A phenylalanine stood out on this site, its ring offering a greasy patch beside a lysine. It belonged to the FPL domain of Arabidopsis thaliana TRANSPARENT TESTA 9, the target of a 71-residue, three-helix minibinder.

Target sequence: LRSIAEILTYGDQHDPLFFEFFMEKQVMGEFVRILRVSKTVTVSVQLLQTMSIMIQNLKSEQAIYYLFSNEYVNYLITYTFDFQHEELLSYYISFLRAVSGKLNKHTISLLLKTENDVVVSFPLYVEGIQFAFHEENMIRTAVRALTLNVY

Starting binder: GRAERIAAKGAELQRVAARNSSVKDPFRILILPLQILIEALRGDPPSPEIDDTIRTFQSIIDDAKDWIANN

Here is the predicted structure of the unmutated complex.
Amino acid sequence: LRSIAEILTYGDQHDPLFFEFFMEKQVMGEFVRILRVSKTVTVSVQLLQTMSIMIQNLKSEQAIYYLFSNEYVNYLITYTFDFQHEELLSYYISFLRAVSGKLNKHTISLLLKTENDVVVSFPLYVEGIQFAFHEENMIRTAVRALTLNVY
Amino acid sequence: GRAERIAAKGAELQRVAARNSSVKDPFRILILPLQILIEALRGDPPSPEIDDTIRTFQSIIDDAKDWIANN
Repeated sequence: LRSIAEILTYGDQHDPLFFEFFMEKQVMGEFVRILRVSKTVTVSVQLLQTMSIMIQNLKSEQAIYYLFSNEYVNYLITYTFDFQHEELLSYYISFLRAVSGKLNKHTISLLLKTENDVVVSFPLYVEGIQFAFHEENMIRTAVRALTLNVY
Repeated sequence: GRAERIAAKGAELQRVAARNSSVKDPFRILILPLQILIEALRGDPPSPEIDDTIRTFQSIIDDAKDWIANN
């Protein structure tokens, strides 16, 4: 097993300084709290788009490890958005794909739910599979890419 | 209007993210999403909770800009 110290010493020096700031200001918590103050589709779409862009552009394993070690990513994965709006569903699936694209052997356990060292669920996989048979070709293509990244 | 301002900020975010080659780029990447979210929240009916959220996001933006200016 690689130690956390070995993981944290890898990567771009830019991300450690940024993520000390990011943690200190509790930015992830504030993003998630948007869902408590606004129920409009526009805000939900912009939140998901924003999260996808930030996740896609993280480069260091330390930053990815921090982002996934908080409960907020799994909270967004399991949140019940108003999926009857096709635009919102599309951005949600893009968000799942962005998260899956940053998984590796070191970070995947952060998105598993375990009890007594037994994996009891994998929310990203569960949600990804539910959309695998969606009729829209663009959505099916995005979900297939998501499942390949998890595998 | 509002949609065009959001789209412009999104395009700027993509350009900054593509250049992610300086110590200040992650802070700029944070500022643009927060500005986009503030614009989206301003489209909601006003409430004390929305005003407080916008204030908090603006405070984070200001702190990030101060960091960039001093480093």

That phenylalanine, target F21, lay against binder F27 and L30 from helix 2 and I60, D63 and A64 from helix 3. Helix 2 continued across a largely hydrophobic surface that included target F31, I34 and L47. A script chose the substitutions, applying each set to the baseline, meaning the best design so far. All structures and outcomes came from computation, and none from experiment.

Step 1 combined V23L, P33S and I50F, which I'd call neutral for predicted binding. Binder residue 23 moved from target H14 to Y10. Serine 33 traded the proline's packing against target T50 and M54 for a hydrogen bond to T50, while the larger phenylalanine at 50 reached target V37 and S38. Gains and losses may have cancelled, and the starting design remained the baseline.

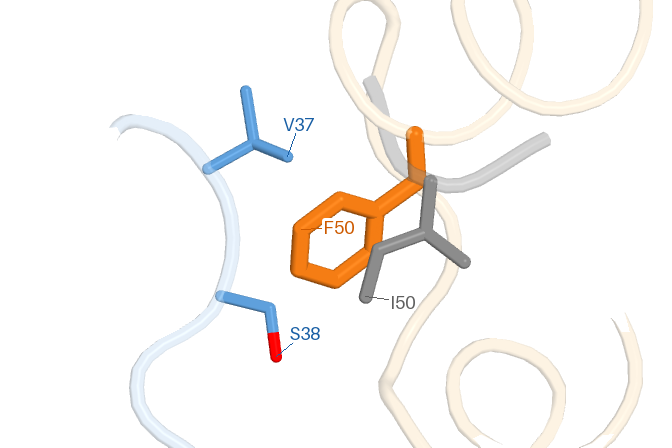
Binder I50F beside target V37 and S38, with the old side chain gray, the new one orange and target residues blue. The close-ups each come from a single predicted structure, whose polar contacts are dashed; a bond that most other predictions lack is treated as absent in the text.

Step 2 made P26F and L41V, and my guess from the modelling is that binding was about unchanged. The proline had touched target H14 and F18, whereas the new ring spread over Y10, D15, F18 and L58. Valine 41 kept target V43 and added I34. The wider coverage brought no clear benefit, and neither substitution was kept.

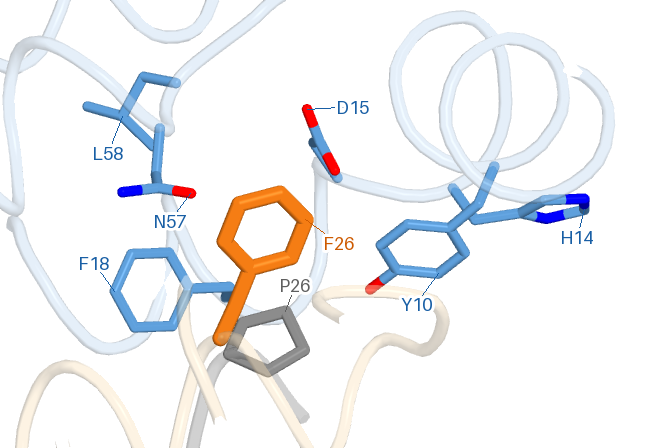
Binder P26F among target Y10, H14, D15, F18 and L58.

In step 3, the N20P and T53V variant was predicted to perform on par with the baseline. Binder loop residue 20 only grazed the target in either form. Valine 53 settled against target R33 and V37, where threonine had made little contact, but binder P26 lost target H14 and binder I36 lost target Q46. The baseline stood.

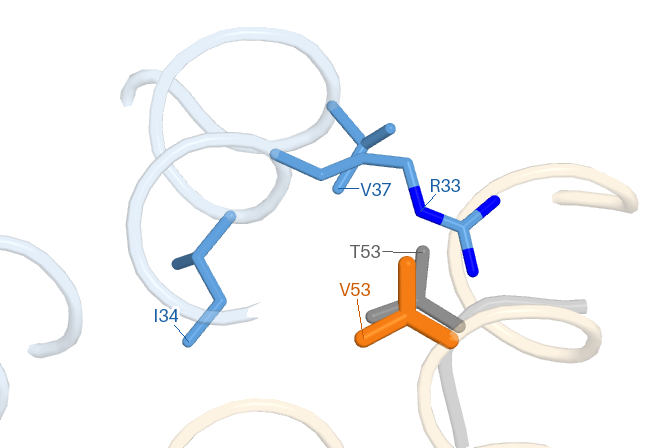
Binder T53V with target R33, I34 and V37.

With Q14F and S22Y in step 4, the complex was expected to form far less readily, and both were dropped. Binder Q14 had skimmed target I53, and the backbone of binder S22 had hydrogen-bonded to target H14. A bulky ring may have disturbed that loop, but the variant could not be placed reliably, so the cause stayed open.

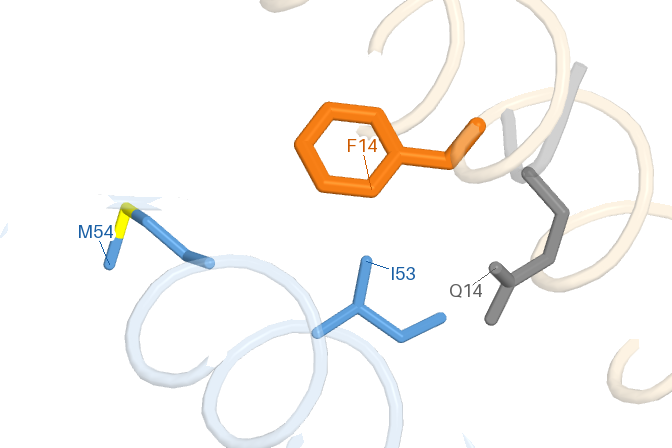
Binder Q14F near target I53 and M54, with the old binder laid onto the new pose.

Step 5 brought V23K and F57L, a pair I'd call a draw for modelled binding. Lysine 23 lay against target D15 instead of H14. Leucine 57 largely gave up the phenylalanine's contact with target E30 and I34, while helix 1 found new partners in target I4 and I7, perhaps compensating. Neither substitution went forward.

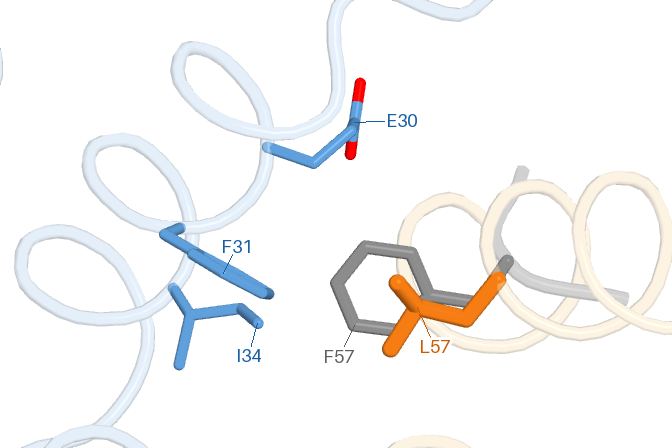
Binder F57L facing target E30, F31 and I34.

Step 6 tried I6N and I60R, and my reading of the prediction is that they weakened binding. Binder I6 had only brushed target Q46, but I60 had nestled among target F21, K25 and V27. No dependable pose emerged, and the pair was discarded. I suspect the arginine, which put positive charge into a greasy contact beside a lysine.

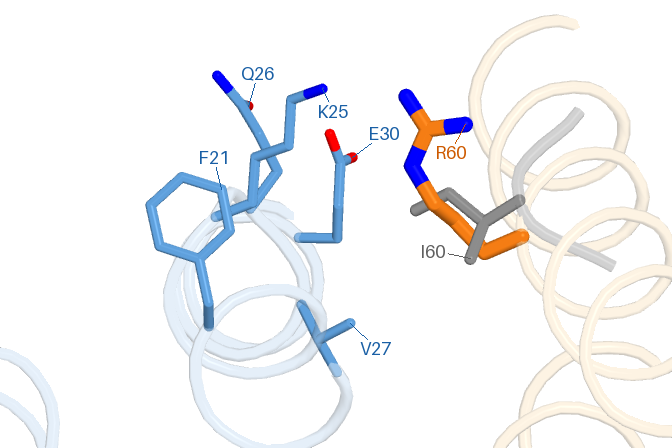
Binder I60R with target F21, K25, V27 and E30.

In step 7, the L30W and L37Q variant was computed to perform far worse than the baseline. Binder L30 had fitted against target F18, F21 and V27, and L37 against target F31, I34, Q46 and L47. The new arrangement was too uncertain to read. Crowding at the first site or burial of a polar amide at the second could have been responsible, and both leucines stayed.

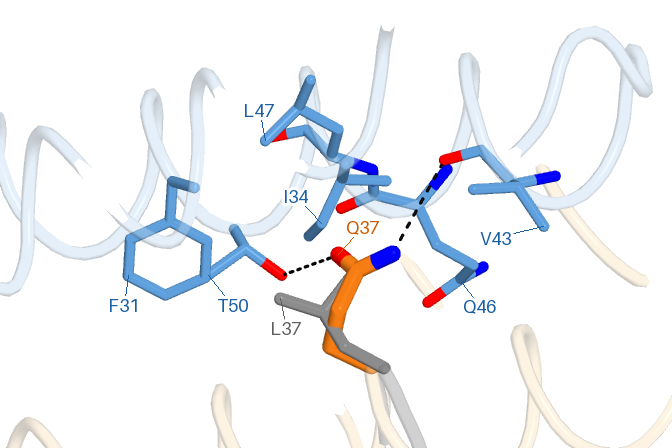
Binder L37Q among target F31, I34, Q46 and L47.

After P26Q and I50F in step 8, the complex was predicted to form about as readily as before. Glutamine 26 kept target F18 and hydrogen-bonded to the H14 backbone, and phenylalanine 50 again reached target V37 and S38. Possibly offsetting this, binder F27 lost target F18 and binder L30 lost target F21. The baseline was unchanged.

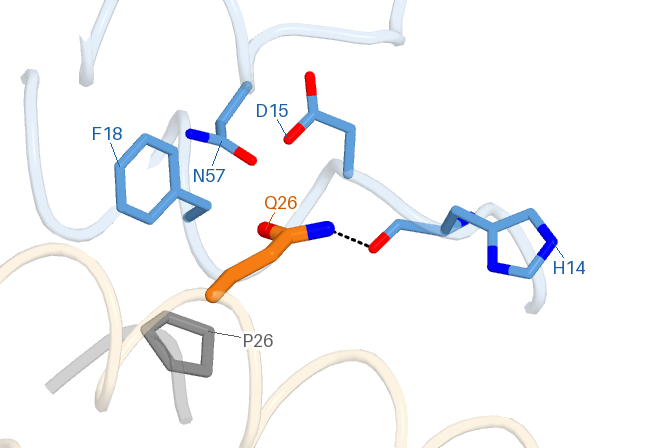
Binder P26Q beside target H14, D15 and F18.

Step 9 joined L13A, V23L and L37W, which I'd call a heavy loser for predicted binding. The original side chains had met target I53, H14 and the hollow around F31, respectively, and the variant found no convincing placement. V23L had been tolerated in step 1, so suspicion fell on lost packing at 13 or an oversized ring at 37. All were dropped.

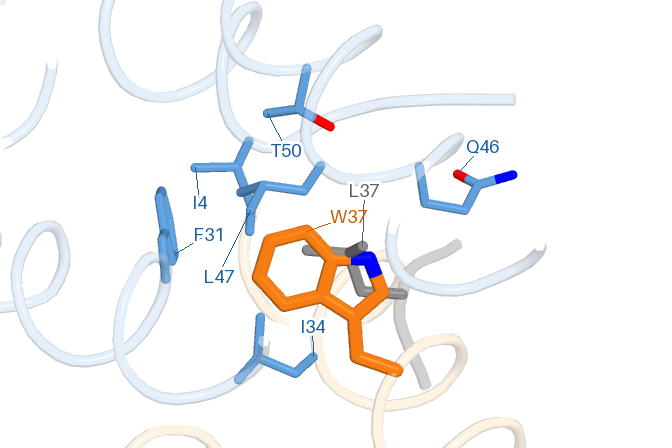
Binder L37W with target F31, I34, Q46, L47 and T50.

Step 10 made L30D and D63W, and my guess from the computation is that they greatly weakened binding. The first put a carboxylate where leucine had lain against target F18, F21 and V27, and the second removed a salt bridge to target K25. Stripping water from a charge is costly, which made L30D a plausible culprit, though no trustworthy structure confirmed it. The baseline held.

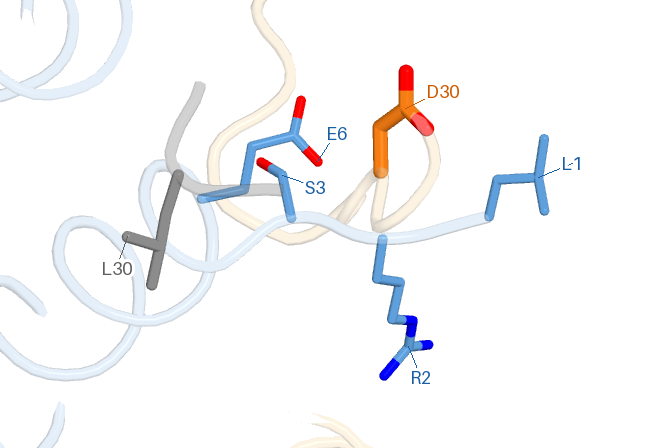
Binder L30D near target L1, R2, S3 and E6, with the old binder laid onto the new pose.

In step 11, the D44L and D63Y variant fell far below the baseline in predicted binding and was set aside. Binder D44 had hydrogen-bonded to target S38 and T40, which a leucine side chain cannot do, and tyrosine could not reproduce the charge pairing with target K25. The pose was unresolved, and the two effects could not be separated.

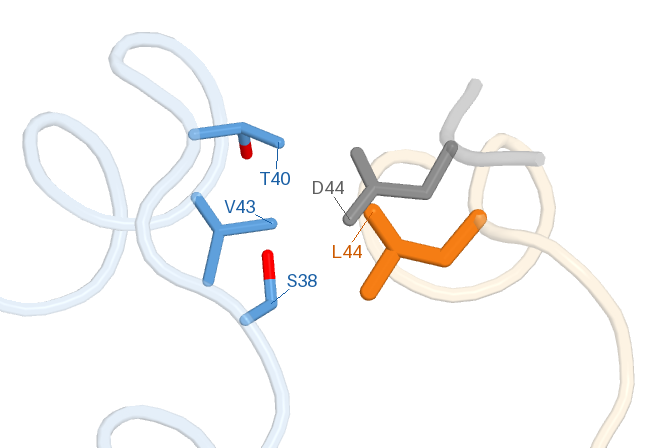
Binder D44L beside target S38, T40 and V43.

With V23P and F57Y in step 12, the complex was expected to form more readily. Proline 23 gave up target H14 and held no consistent contact. Tyrosine 57 preserved the ring's packing against target E30 and I34 and added a hydrogen bond to the E30 backbone. That hydroxyl seemed the likelier source of the gain, although it was not tested alone. Both substitutions entered the baseline.

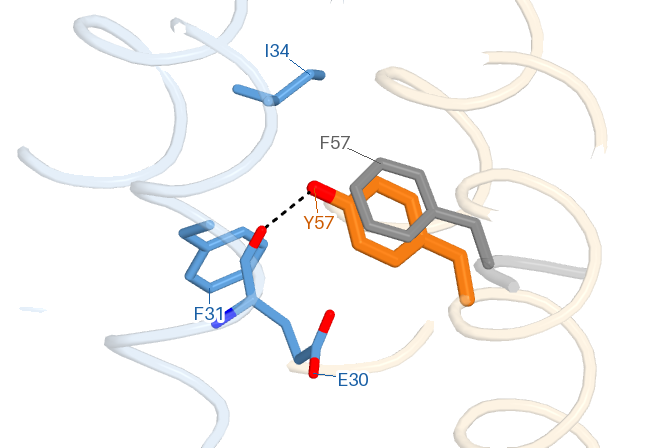
Binder F57Y facing target E30, F31 and I34.

Step 13 combined P23T, P26D and P33M, which I'd call a big winner for predicted binding. Threonine 23 regained target H14 and hydrogen-bonded to its backbone. Aspartate 26 kept target F18 and also bonded to H14, despite the like charge of nearby D15. Methionine 33 added target M51 to the proline's contacts with F31, T50 and M54. Proline lacks the amide hydrogen that helices use for backbone bonding, so these replacements may also have steadied helix 2. All three were carried forward.

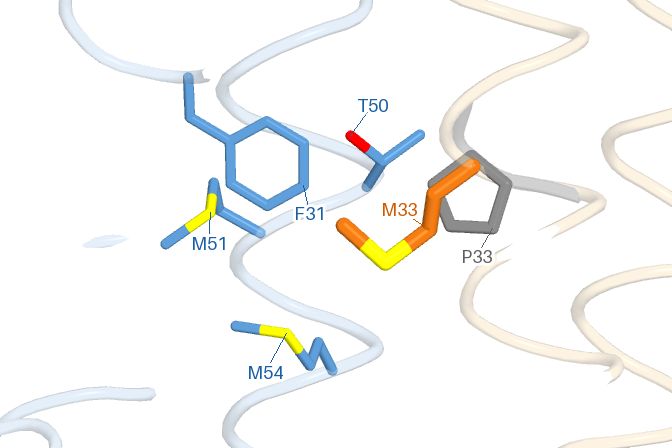
Binder P33M among target F31, T50, M51 and M54.

Step 14 tried L41W and D63F, and I read the prediction as much weaker binding. Binder L41 had sat against target I34 and V43, where tryptophan may have been too large, and phenylalanine 63 removed the charge facing target K25. With no reliable pose to examine, either explanation remained possible. Neither substitution was kept.

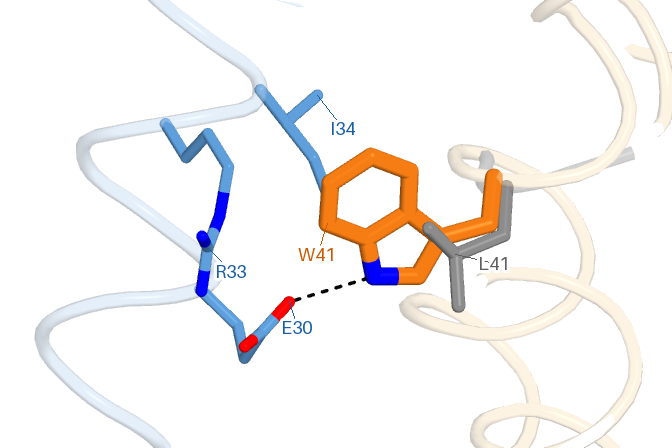
Binder L41W near target E30, R33 and I34, with the old binder laid onto the new pose.

In step 15, the D63A and W67F variant was modelled as roughly level with the baseline, which stayed in place. Alanine 63 lost the salt bridge to target K25 but still touched F21, and the ring at binder position 67 shifted from target L17 to F21. The salt bridge therefore looked dispensable here, suggesting that the earlier losses involving position 63 came from aromatic bulk or the accompanying substitutions.

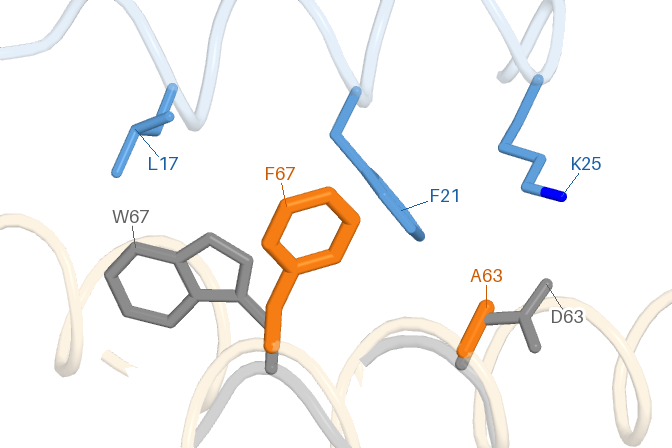
Binder D63A and W67F with target L17, F21 and K25.

After T23E, L30I and L41Y in step 16, the complex was predicted to form less readily. Glutamate 23 exchanged target H14 for backbone hydrogen bonds to L17 and F18, and lay close to negatively charged D15. Isoleucine 30 lost target F21 while gaining F22 and M54. Tyrosine 41 left target V43 for V37 and S38 and bonded to the I34 backbone. Repulsion and displaced packing may have outweighed the new bonds, and the set was dropped.

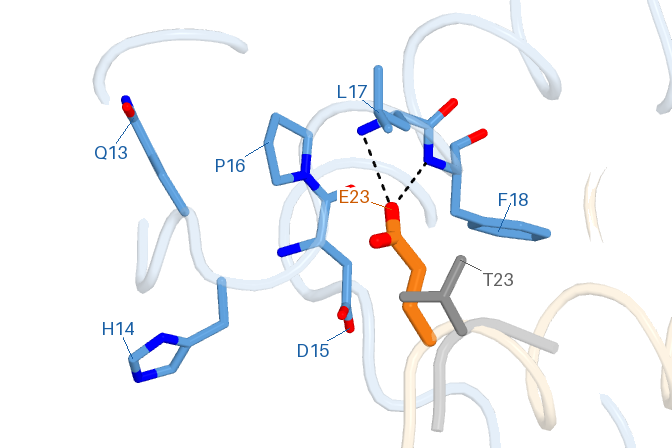
Binder T23E beside target H14, D15, L17 and F18.

Step 17 brought T23L, F27V and I50W, which I'd call a loser by a wide margin for computed binding. Leucine removed the hydroxyl next to target H14, valine removed the ring that had met target F18 and F21, and tryptophan added bulk beside target V37. Losing binder F27 seemed the likeliest cause, since L23 and a ring at 50 had been tolerated earlier, but the pose was too doubtful to tell. The baseline stood.

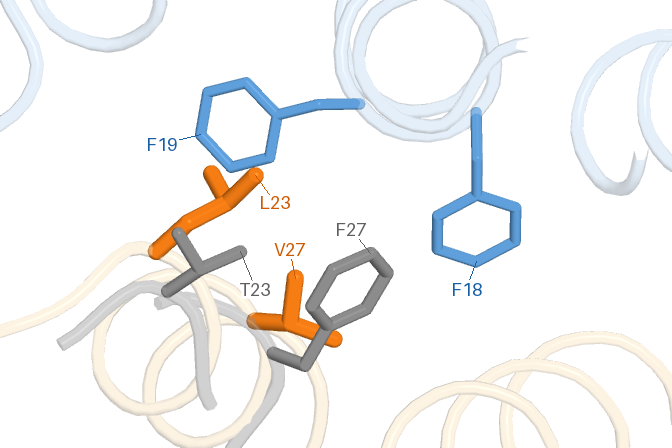
Binder T23L and F27V near target F18 and F19, with the old binder laid onto the new pose.

Step 18 made M33I and T53V, and my guess from the modelling is that they strengthened binding. Isoleucine 33 let go of target M51 but retained F31, T50 and M54. Valine 53, with a methyl in place of threonine's hydroxyl, made firmer contact with target R33 and V37, and neighbouring binder D52 gained a salt bridge to target R33. T53V had been part of a neutral pair in step 3, so the gain could have reflected the isoleucine or the changed surroundings. Both joined the baseline.

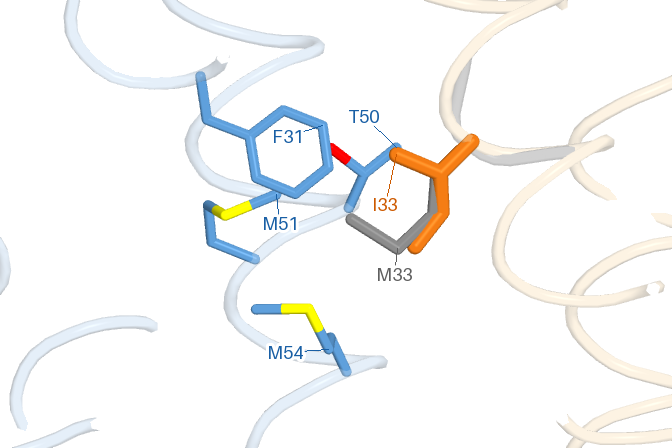
Binder M33I among target F31, T50, M51 and M54.

In step 19, the D26N and D63V variant was predicted to perform about as well as the baseline. Asparagine 26 replaced the like-charge approach to target D15 with a hydrogen bond, but lost the bond to H14. Valine 63 kept target F21 and gave up K25, and several contacts with target R33 also disappeared. Relief of repulsion may have balanced those losses, and neither substitution was adopted.

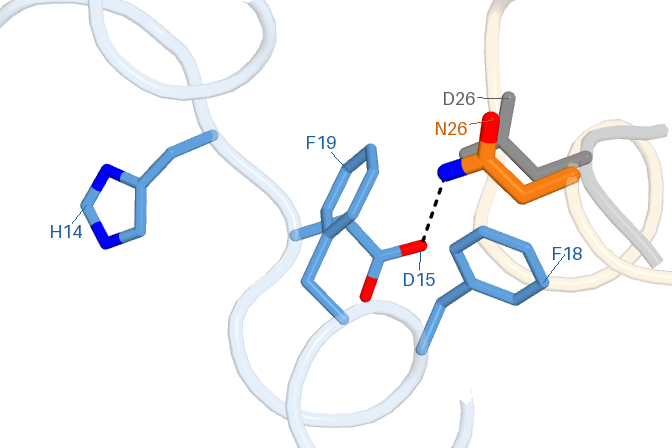
Binder D26N with target H14, D15, F18 and F19.

The best design came from step 18. It carried V23T, P26D, P33I, T53V and F57Y relative to the start, was predicted to bind far better, and had a confidently modelled interface.

Final binder: GRAERIAAKGAELQRVAARNSSTKDDFRILILILQILIEALRGDPPSPEIDDVIRTYQSIIDDAKDWIANN

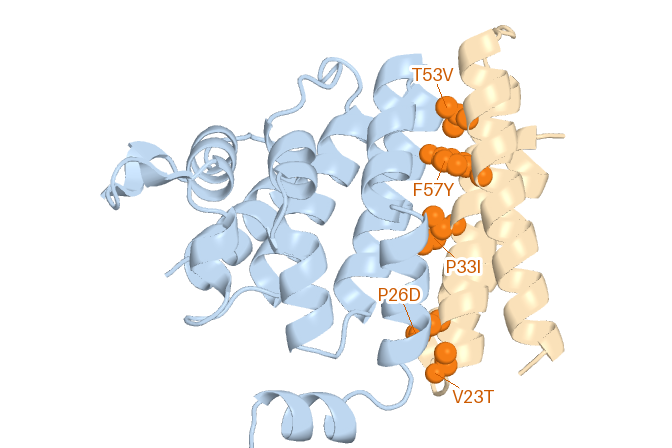
The whole final complex, with the target pale blue, the binder pale orange and the side chains that differ from the start as orange spheres.

The predictions favored a closely fitted hydrophobic face on binder helix 2. It placed F27 and L30 against target F18 and F21, I33 against target F31, T50 and M54, and L34, L37 and L41 across target F31, I34, V43 and L47. From helix 3, binder I60 covered target F21, V53 met target R33 and V37, and Y57 offered both a ring and a hydrogen bond to target E30. At the edges, the favored design used short polar side chains: T23 and D26 for target H14, D44 for target S38 and T40, and D52 for target R33. Replacing the prolines at binder positions 23, 26 and 33 together gave the largest predicted gain.

The predictions disfavored sets that put charge at binder position 30 or 60, a polar group at 37, or large rings at 30, 37 or 41, as well as those that removed F27 or D44 or added rings at both 14 and 22. Binder position 63 accepted alanine or valine, whereas every set with an aromatic there did far worse. Because substitutions always came in groups, each preference for a single position remained an inference.